Review of an antibody Fv against Plasmodium L-dopachrome isomerase

The target is L-dopachrome isomerase from Plasmodium, a parasite relative of the human cytokine MIF. The binder is an antibody Fv, a heavy chain (HC) paired with a light chain (LC), each numbered sequentially from its first residue.

Target sequence: MPCCEVITNVNLPDDNVQSTLSQIENAISDVMGKPLGYIMSNYDYQKNLRFGGSNEAYCFVRITSIGGINRSNNSALADQITKLLVSNLNVKSRRIYVEFRDCSAQNFAFSGSLFG

Starting design: VH: EVQLQESGPSLVKPSQTLSLTCSVTGDSITNGYWSWIRKFPGNKLEYMGYIDDFGITYYHPSLKSRISITRDTSKNQYYLQLNSVTTEDTATYYCASSNKGVWGAGTTVTVSS VL: DIVLTQSPATLSVTPGDSVSLSCRASQSIYETLHWYQQKSHESPRLLIKYANTRASGIPSRFSGSGSGTDFTLSINSVETEDFGMYFCQQKRSMPYTFGGGTKLEIK

In silico complex, binder last:
Amino acid sequence: MPCCEVITNVNLPDDNVQSTLSQIENAISDVMGKPLGYIMSNYDYQKNLRFGGSNEAYCFVRITSIGGINRSNNSALADQITKLLVSNLNVKSRRIYVEFRDCSAQNFAFSGSLFG
Amino acid sequence: EVQLQESGPSLVKPSQTLSLTCSVTGDSITNGYWSWIRKFPGNKLEYMGYIDDFGITYYHPSLKSRISITRDTSKNQYYLQLNSVTTEDTATYYCASSNKGVWGAGTTVTVSS
Amino acid sequence: DIVLTQSPATLSVTPGDSVSLSCRASQSIYETLHWYQQKSHESPRLLIKYANTRASGIPSRFSGSGSGTDFTLSINSVETEDFGMYFCQQKRSMPYTFGGGTKLEIK
Repeated sequence: MPCCEVITNVNLPDDNVQSTLSQIENAISDVMGKPLGYIMSNYDYQKNLRFGGSNEAYCFVRITSIGGINRSNNSALADQITKLLVSNLNVKSRRIYVEFRDCSAQNFAFSGSLFG
Repeated sequence: EVQLQESGPSLVKPSQTLSLTCSVTGDSITNGYWSWIRKFPGNKLEYMGYIDDFGITYYHPSLKSRISITRDTSKNQYYLQLNSVTTEDTATYYCASSNKGVWGAGTTVTVSS
Repeated sequence: DIVLTQSPATLSVTPGDSVSLSCRASQSIYETLHWYQQKSHESPRLLIKYANTRASGIPSRFSGSGSGTDFTLSINSVETEDFGMYFCQQKRSMPYTFGGGTKLEIK
């Protein structure tokens, strides 16, 4: 049930975007123990972003999931996703935020039905 | 350390139901998703399906009419049922932790009169 | 279904040789390919996850490479304990599938 949004001012060719999203999905699947088919991800390019008074390269990542959100998993994902973004987007690690949101099953729907 | 162990009959007659148990130690079956995989004579592997941390299942389309994967979280066990077996279901059956890459030792099931 | 084709079917080598095993997917699976070893009378052992990452406790003589449709498992300086079956598995798309295997045997 994980959803991952990557918001950035780094514009990549489509194939590089797909590869980056695949690597992020694999990290989420590996760390959180969710089947890959449950994971939704997107890459949201926004040319007019600022952080710390600068428009240099930046990433904000939001991960929402029913379960699998805890200190141990969050720490591992934050590390792995940050390294992926530094490598693939050439963004400095100090310009990457990762947010984790734990969602109850009754607040999440799929195919018109609630998970809880 | 995660350990998985399959148990159940080694011989099943055609048209009967094959029932196997996977006993898990070292982790809760509510963490991650848990699989059944079989290996036919001749070394062909088939992924049969899984049960996830919420009890939601996925089944291989060729087995969907005959397969059921269930669990008992209080016993930390999950189960395979395969209905209406034929000799083509003769295989070694494995349970596995899908996100940790750990498999049980396997149990060989022969379907024969 | 995504078909994984492994080659060669059998590879006969002398300990100390270096070898490469191939796995080709019928469509792109990005890097979502895993390699397993299975020795006689043992359960499968995860060697490489996500095309190029060694699993915990796997010797450095094992390495993986590739993305998309073409993947390689390399064994640098084969040891006697390495003989057995090698399978690739994709977990990109349901149903998850395995390759037909490569048997690594002593020459």

All structures here are modelled, and every stated effect on binding comes from a computed judgement of the interface, not from an experiment.

In the starting model, the heavy chain covers the target's Gly33-Lys34-Pro35 loop and its surroundings. HC Tyr33 lies over those three residues, HC Tyr50 sits against target Pro35 and Tyr38, and HC Asp52 hydrogen-bonds to Tyr38. HC Asp53 forms a salt bridge with target Lys34, HC Phe54 reaches the nonpolar pair Met1 and Ile66, and HC Asn99 rests on Gly33. The light chain lies along a helical stretch. LC Tyr30 contacts target Gln18 and Ser22, while LC Glu31 and LC Thr32 hydrogen-bond around Asn26. LC Lys49 pairs with target Asp30, LC Tyr50 sits over Asn26 and Asp30, and LC Arg92 pairs with Glu25. This design is the first reference. Each step below is compared with the reference of the moment.

1. The substitution is LC Glu31 to Thr, in the first light-chain loop. Glu31 hydrogen-bonds to target Ser22 and Asn26 and to the backbone of Gln23, and also rests against Gln23. LC Glu31 to Thr leaves the binder, by prediction, an equally good one, and the reference stays as it is. Thr31 keeps only the hydrogen bond to Asn26, and LC Tyr50 loses its own to the Asn26 backbone. The contacts thin out without a predicted penalty, which they do not explain.

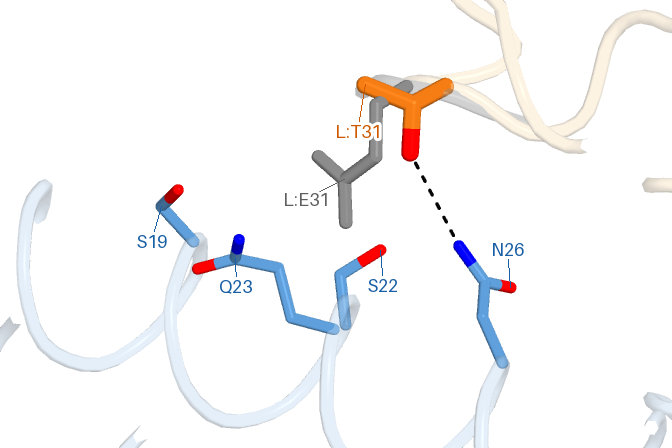
LC Glu31 to Thr, with the old side chain in gray, the new one in orange and target residues Ser19, Ser22, Gln23 and Asn26 in blue. Only one of the repeated predictions is pictured each time, with dashes for its possible hydrogen bonds; a bond that most other predictions lack is treated as absent in the text.

2. Two substitutions come together: HC Phe54 to Leu, in the second heavy-chain loop, and LC Tyr96 to Ser, in the third light-chain loop. Phe54 sits against target Met1 and Ile66; Tyr96 only grazes Pro35 and Leu36. The predicted binding outcome for the pair, with the reference as the point of comparison, is a gain, and both are carried forward. Leu54 still covers Met1 and Ile66, Ser96 has no steady target contact, and HC Asp52 loses its hydrogen bond to Tyr38. Leucine is also nonpolar, which probably lets it serve the same patch, but the pair cannot be separated to say which change helps.

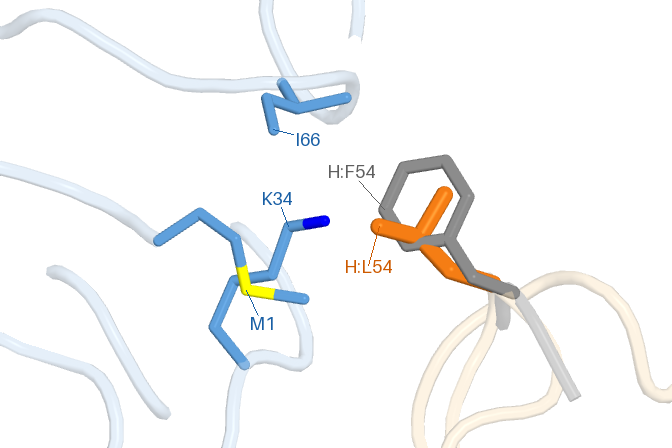
HC Phe54 to Leu, beside target residues Met1, Lys34 and Ile66.

3. The substitution is LC Thr32 to Asp, in the first light-chain loop, where Thr32 hydrogen-bonds to target Asn26. It is LC Thr32 to Asp whose predicted consequences for binding are reported here: binding worsens, and the substitution is dropped. Asp32 turns up against target Leu36 instead. LC Arg92 gains a hydrogen bond to Asn26, but LC Glu31 loses its hydrogen bonds to Ser22 and Asn26, and LC Tyr30 loses its contact with Gln18. A likely cost is the placing of a charged group against a nonpolar leucine.

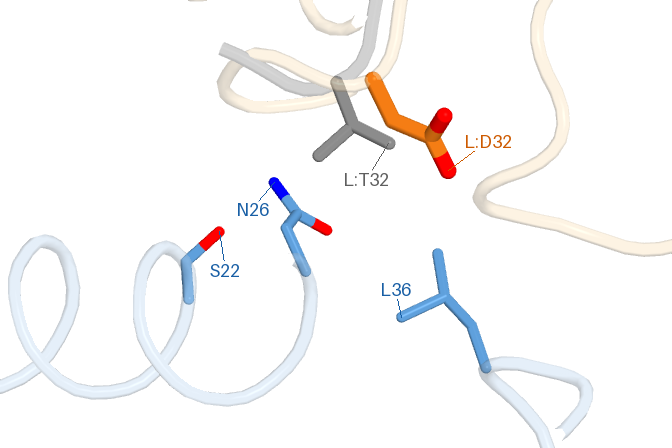
LC Thr32 to Asp, beside target residues Ser22, Asn26 and Leu36.

4. The substitution is LC Tyr30 to Phe, which removes one hydroxyl. Tyr30 lies across target Gln18, Ser19 and Ser22. With LC Tyr30 to Phe, the binder is predicted to rank alongside the reference, which does not change. Phe30 covers the same three residues. The aromatic ring, rather than the hydroxyl, probably does most of the work here.

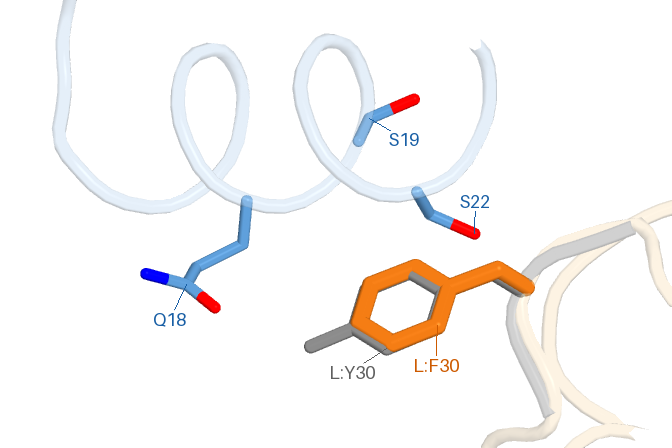
LC Tyr30 to Phe, beside target residues Gln18, Ser19 and Ser22.

5. The substitution is HC Tyr33 to His, in the first heavy-chain loop. Tyr33 spreads over target Gly33, Lys34 and Pro35. The His33 variant's predicted grip on the target is looser than before, so Tyr33 is retained. His33 hydrogen-bonds to the backbone of Gly33 and still meets Pro35, but the broader cover over Gly33 and Lys34 is gone. The smaller, more polar ring probably fills this surface less well, and the new hydrogen bond does not make up for it.

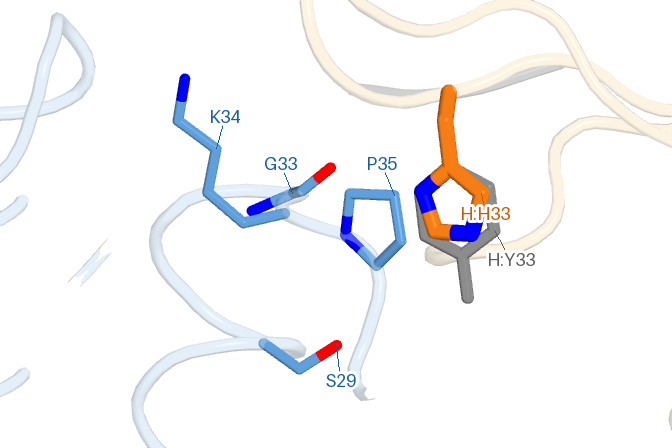
HC Tyr33 to His, beside target residues Ser29, Gly33, Lys34 and Pro35.

6. The substitution is LC Glu31 to Tyr, which exchanges a charge for a large aromatic ring. In the reference, Glu31 hydrogen-bonds to target Ser22 and Asn26. When introduced into this binder, LC Glu31 to Tyr has no predicted effect on binding to the target, and Glu31 stays in the reference. Tyr31 settles against Gln23 and makes neither hydrogen bond. The new aromatic contact may offset what is lost.

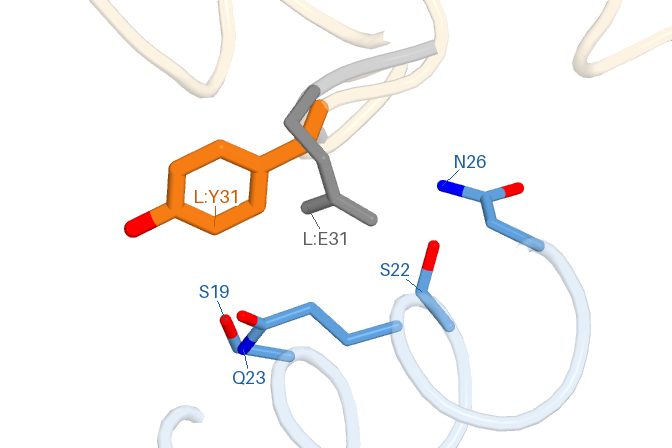
LC Glu31 to Tyr, beside target residues Ser19, Ser22, Gln23 and Asn26.

7. LC Glu31 to Thr returns, now in the reference that carries HC Leu54 and LC Ser96. Glu31 again hydrogen-bonds to target Ser22 and Asn26. This time LC Glu31 to Thr leaves a binder predicted to be stronger, and Thr31 joins the reference. The hydrogen bond to Asn26 remains and the one to Ser22 goes. The same substitution makes no predicted difference in step 1, so its value seems to depend on the surrounding sequence; the contacts do not show why.

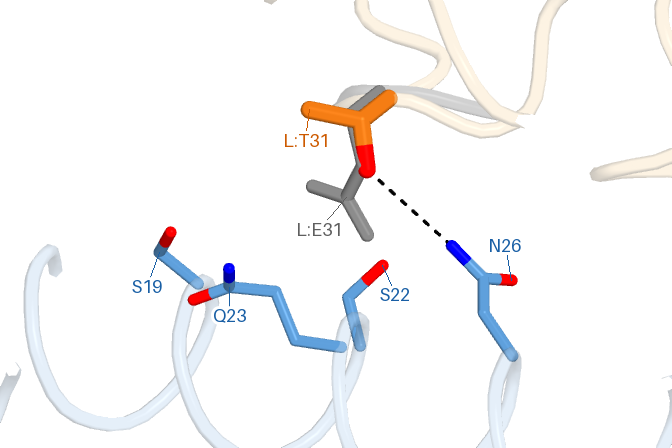
LC Glu31 to Thr in the later background, beside target residues Ser19, Ser22, Gln23 and Asn26.

8. Two substitutions come together: HC Gly32 to Leu, next to HC Tyr33, and LC Tyr30 to Arg. Gly32 has only a marginal contact with target Gly33, whereas Tyr30 covers Gln18, Ser19 and Ser22. The predicted binding outcome for the pair, measured against the reference, is a large loss, and neither is kept. The model does not place either new side chain reliably, so no new contacts can be described. Losing the aromatic ring at LC position 30 may contribute, but the effects of the two changes cannot be told apart.

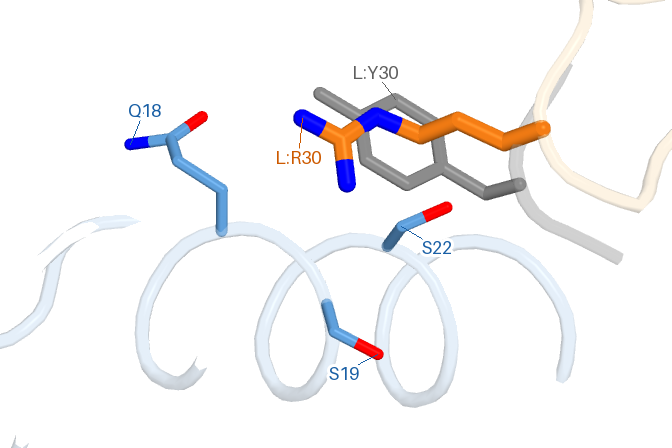
LC Tyr30 to Arg, beside target residues Gln18, Ser19 and Ser22.

9. Two heavy-chain substitutions come together: HC Tyr33 to Thr and HC Asp53 to Leu. Tyr33 covers target Gly33, Lys34 and Pro35; Asp53 touches Lys34 and forms a salt bridge with it. It is this pair whose predicted consequences for binding are reported here: binding worsens by a wide margin, and the reference stands. Thr33 keeps only a hydrogen bond to the Gly33 backbone, Leu53 still touches Lys34 without the salt bridge, and HC Asp52 loses contact with Tyr38. Lost aromatic cover and a lost charge pair both fit the result, in unknown shares.

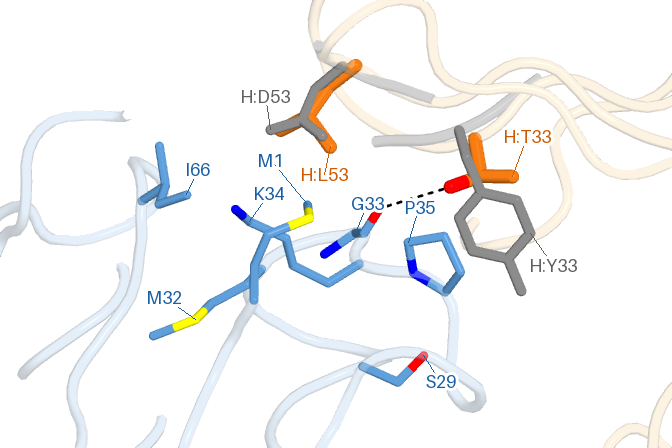
HC Tyr33 to Thr and HC Asp53 to Leu, with target residues Gly33, Lys34, Pro35 and Ile66 among those drawn.

10. The substitution is LC Lys91 to Ser, in the third light-chain loop. Lys91 sits at the margin, with slight contact to target Leu36. With LC Lys91 to Ser, the binder is predicted to rank above the reference, and Ser91 is carried forward. Ser91 has the same slight contact with Leu36, so no new interaction accounts for the gain. Removing a charge from beside a nonpolar residue is one possible reason.

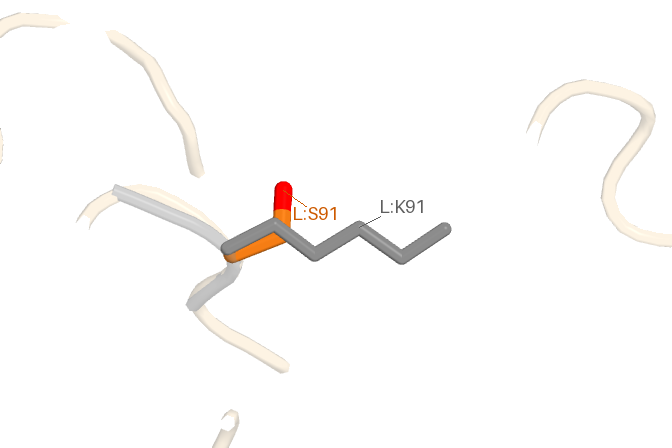
LC Lys91 to Ser, with no target residue close enough to be drawn.

11. The substitution is LC Ser91 to Asp, which puts a negative charge where the small neutral residue now sits at the edge of target Leu36. The Asp91 variant's predicted grip on the target is looser than before, and Ser91 remains. Asp91 still only skims Leu36, while LC Arg92 gains a hydrogen bond to Ser22. That extra bond does not rescue the variant; a charge near Leu36 again seems a poor fit.

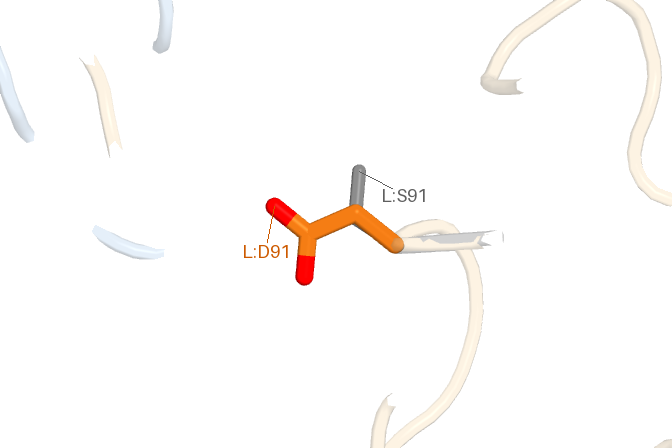
LC Ser91 to Asp, with no target residue close enough to be drawn.

12. The substitution is LC Tyr50 to Lys, in the second light-chain loop. Tyr50 lies against target Asn26 and Asp30. When introduced into this binder, LC Tyr50 to Lys is predicted to impair binding to the target severely, and it is not adopted. Lys50 forms a salt bridge with Asp30, and LC Arg92 gains a hydrogen bond to Ser22, but LC Thr31 loses its hydrogen bond to Asn26. The loss of the aromatic ring probably outweighs the new charge pair.

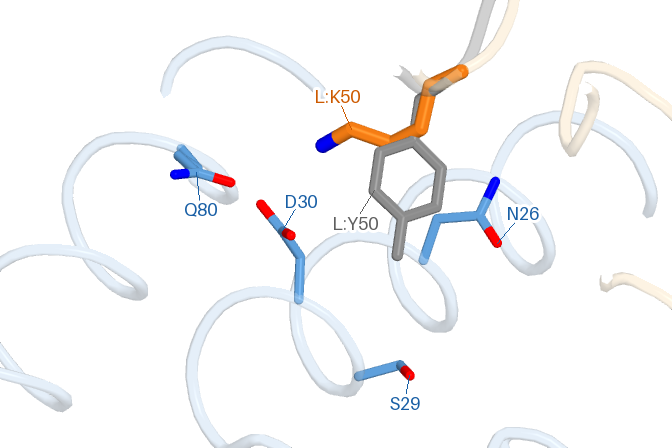
LC Tyr50 to Lys, beside target residues Asn26, Ser29, Asp30 and Gln80.

13. Two substitutions come together: HC Asp53 to Arg and LC Thr31 to Ser. Asp53 touches target Lys34 and pairs with its charge; Thr31 hydrogen-bonds to Asn26. The pair leaves a binder predicted to be far weaker, and the reference is unchanged. Arg53 brings a like charge close to Lys34, and Ser31 has only a faint contact with Asn26. HC Asp52 also loses contact with Pro35, and HC Ile56 with Tyr38. Charge repulsion at Lys34 is a likely contributor, though the serine's share is unknown.

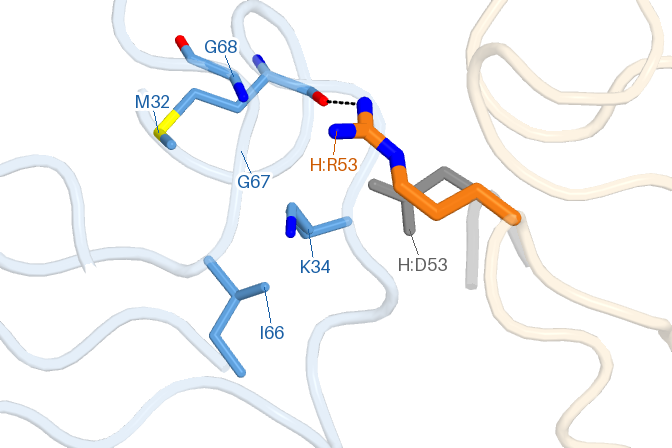
HC Asp53 to Arg, beside target residues Met32, Lys34, Ile66, Gly67 and Gly68.

14. The substitution is LC Thr32 to Ser, which removes a single methyl group. Thr32 both hydrogen-bonds to target Asn26 and rests against it. The predicted binding outcome for LC Thr32 to Ser, with the reference as the point of comparison, is a large loss, so Thr32 stays. Ser32 keeps the hydrogen bond but not the closer contact. The missing methyl is the likely reason, although so large an effect is more than the contacts explain.

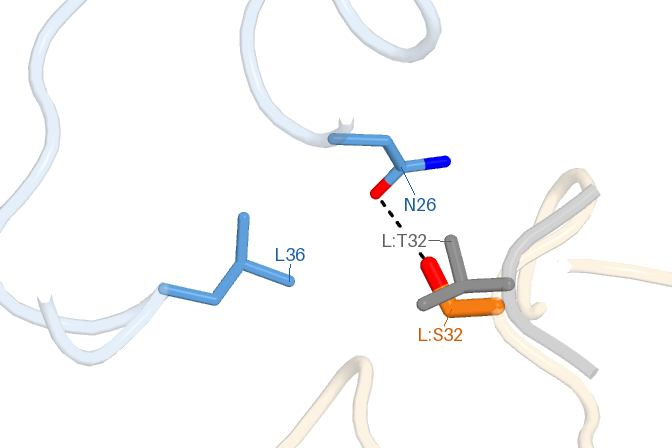
LC Thr32 to Ser, beside target residues Asn26 and Leu36.

15. The substitution is LC Ser91 to Thr, slightly larger but still neutral, at the position that just reaches target Leu36. It is LC Ser91 to Thr whose predicted consequences for binding are reported here: binding holds, and Ser91 is kept. Thr91 has the same slight contact. Small uncharged side chains appear interchangeable at this edge.

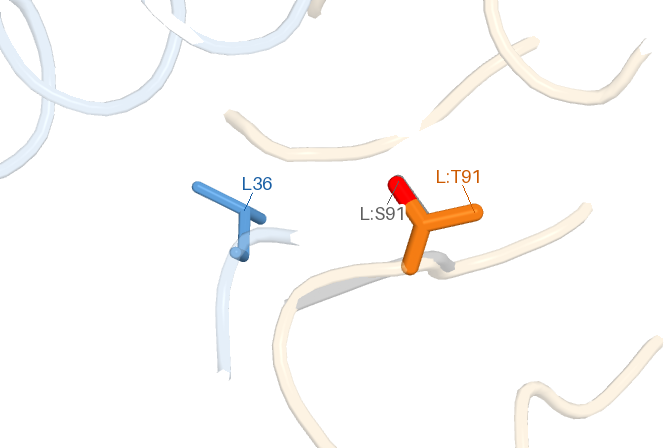
LC Ser91 to Thr, beside target residue Leu36.

16. The substitution is LC Tyr50 to Arg, where Tyr50 lies against target Asn26 and Asp30. With LC Tyr50 to Arg, the binder is predicted to rank far below the reference, which again stands. Arg50 touches both residues and forms a salt bridge with Asp30, but LC Lys49 loses its own salt bridge to that same aspartate. As with lysine, a positive charge does not appear to replace the aromatic ring.

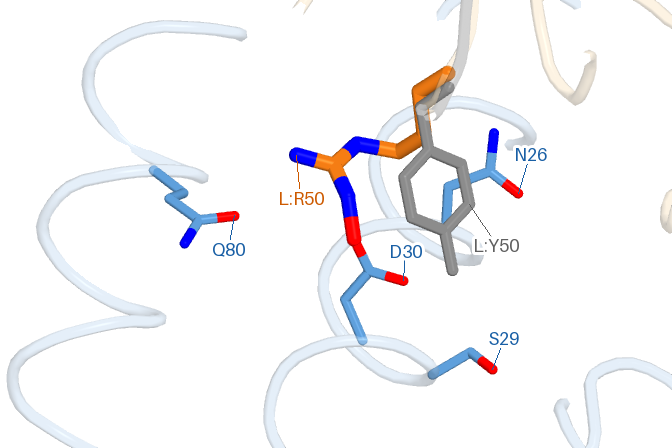
LC Tyr50 to Arg, beside target residues Asn26, Ser29, Asp30 and Gln80.

The best design overall is therefore the reference set in step 10. It carries HC Leu54, LC Thr31, LC Ser91 and LC Ser96, and is predicted to be a far better binder than the starting design.

Final design: VH: EVQLQESGPSLVKPSQTLSLTCSVTGDSITNGYWSWIRKFPGNKLEYMGYIDDLGITYYHPSLKSRISITRDTSKNQYYLQLNSVTTEDTATYYCASSNKGVWGAGTTVTVSS VL: DIVLTQSPATLSVTPGDSVSLSCRASQSIYTTLHWYQQKSHESPRLLIKYANTRASGIPSRFSGSGSGTDFTLSINSVETEDFGMYFCQQSRSMPSTFGGGTKLEIK

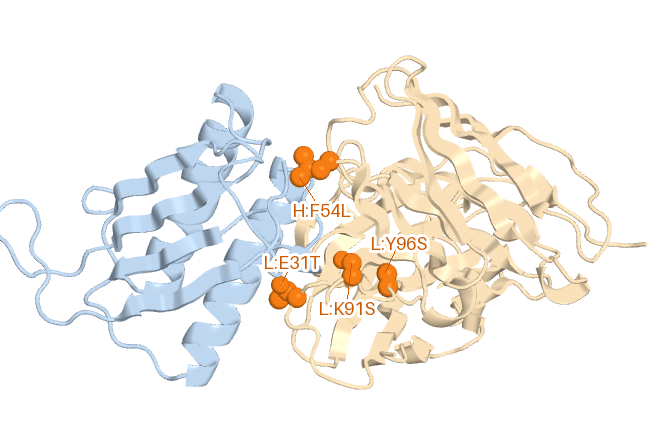
The whole final complex, with the target in pale blue, the binder in pale orange and the side chains that differ from the start as orange spheres.

What this target wants from a binder, as far as the predictions favor anything, is aromatic cover and matched charge on two neighboring surfaces. Over target Gly33, Lys34 and Pro35, they favor tyrosine at HC 33; histidine is worse, and threonine appears only in a failing pair. Facing Lys34, they favor a negative side chain at HC 53, though leucine and arginine were each tried only alongside another change. Near Met1 and Ile66, leucine at HC 54 is acceptable, with its own benefit unproven.

Along the helical surface, the predictions favor an aromatic ring at LC 30, where tyrosine and phenylalanine are equivalent, and tyrosine at LC 50, where lysine and arginine both fail despite pairing with Asp30. LC 32 should stay threonine, since neither aspartate nor serine is tolerated well. LC 31 is more forgiving: threonine is favored in the later background, and serine is untested on its own. At LC 91, near Leu36, a small neutral residue is preferred to either charge. The main thing to avoid is giving up a well-placed aromatic ring for a new hydrogen bond or salt bridge: at HC 33 and LC 50, the predictions do not repay that trade.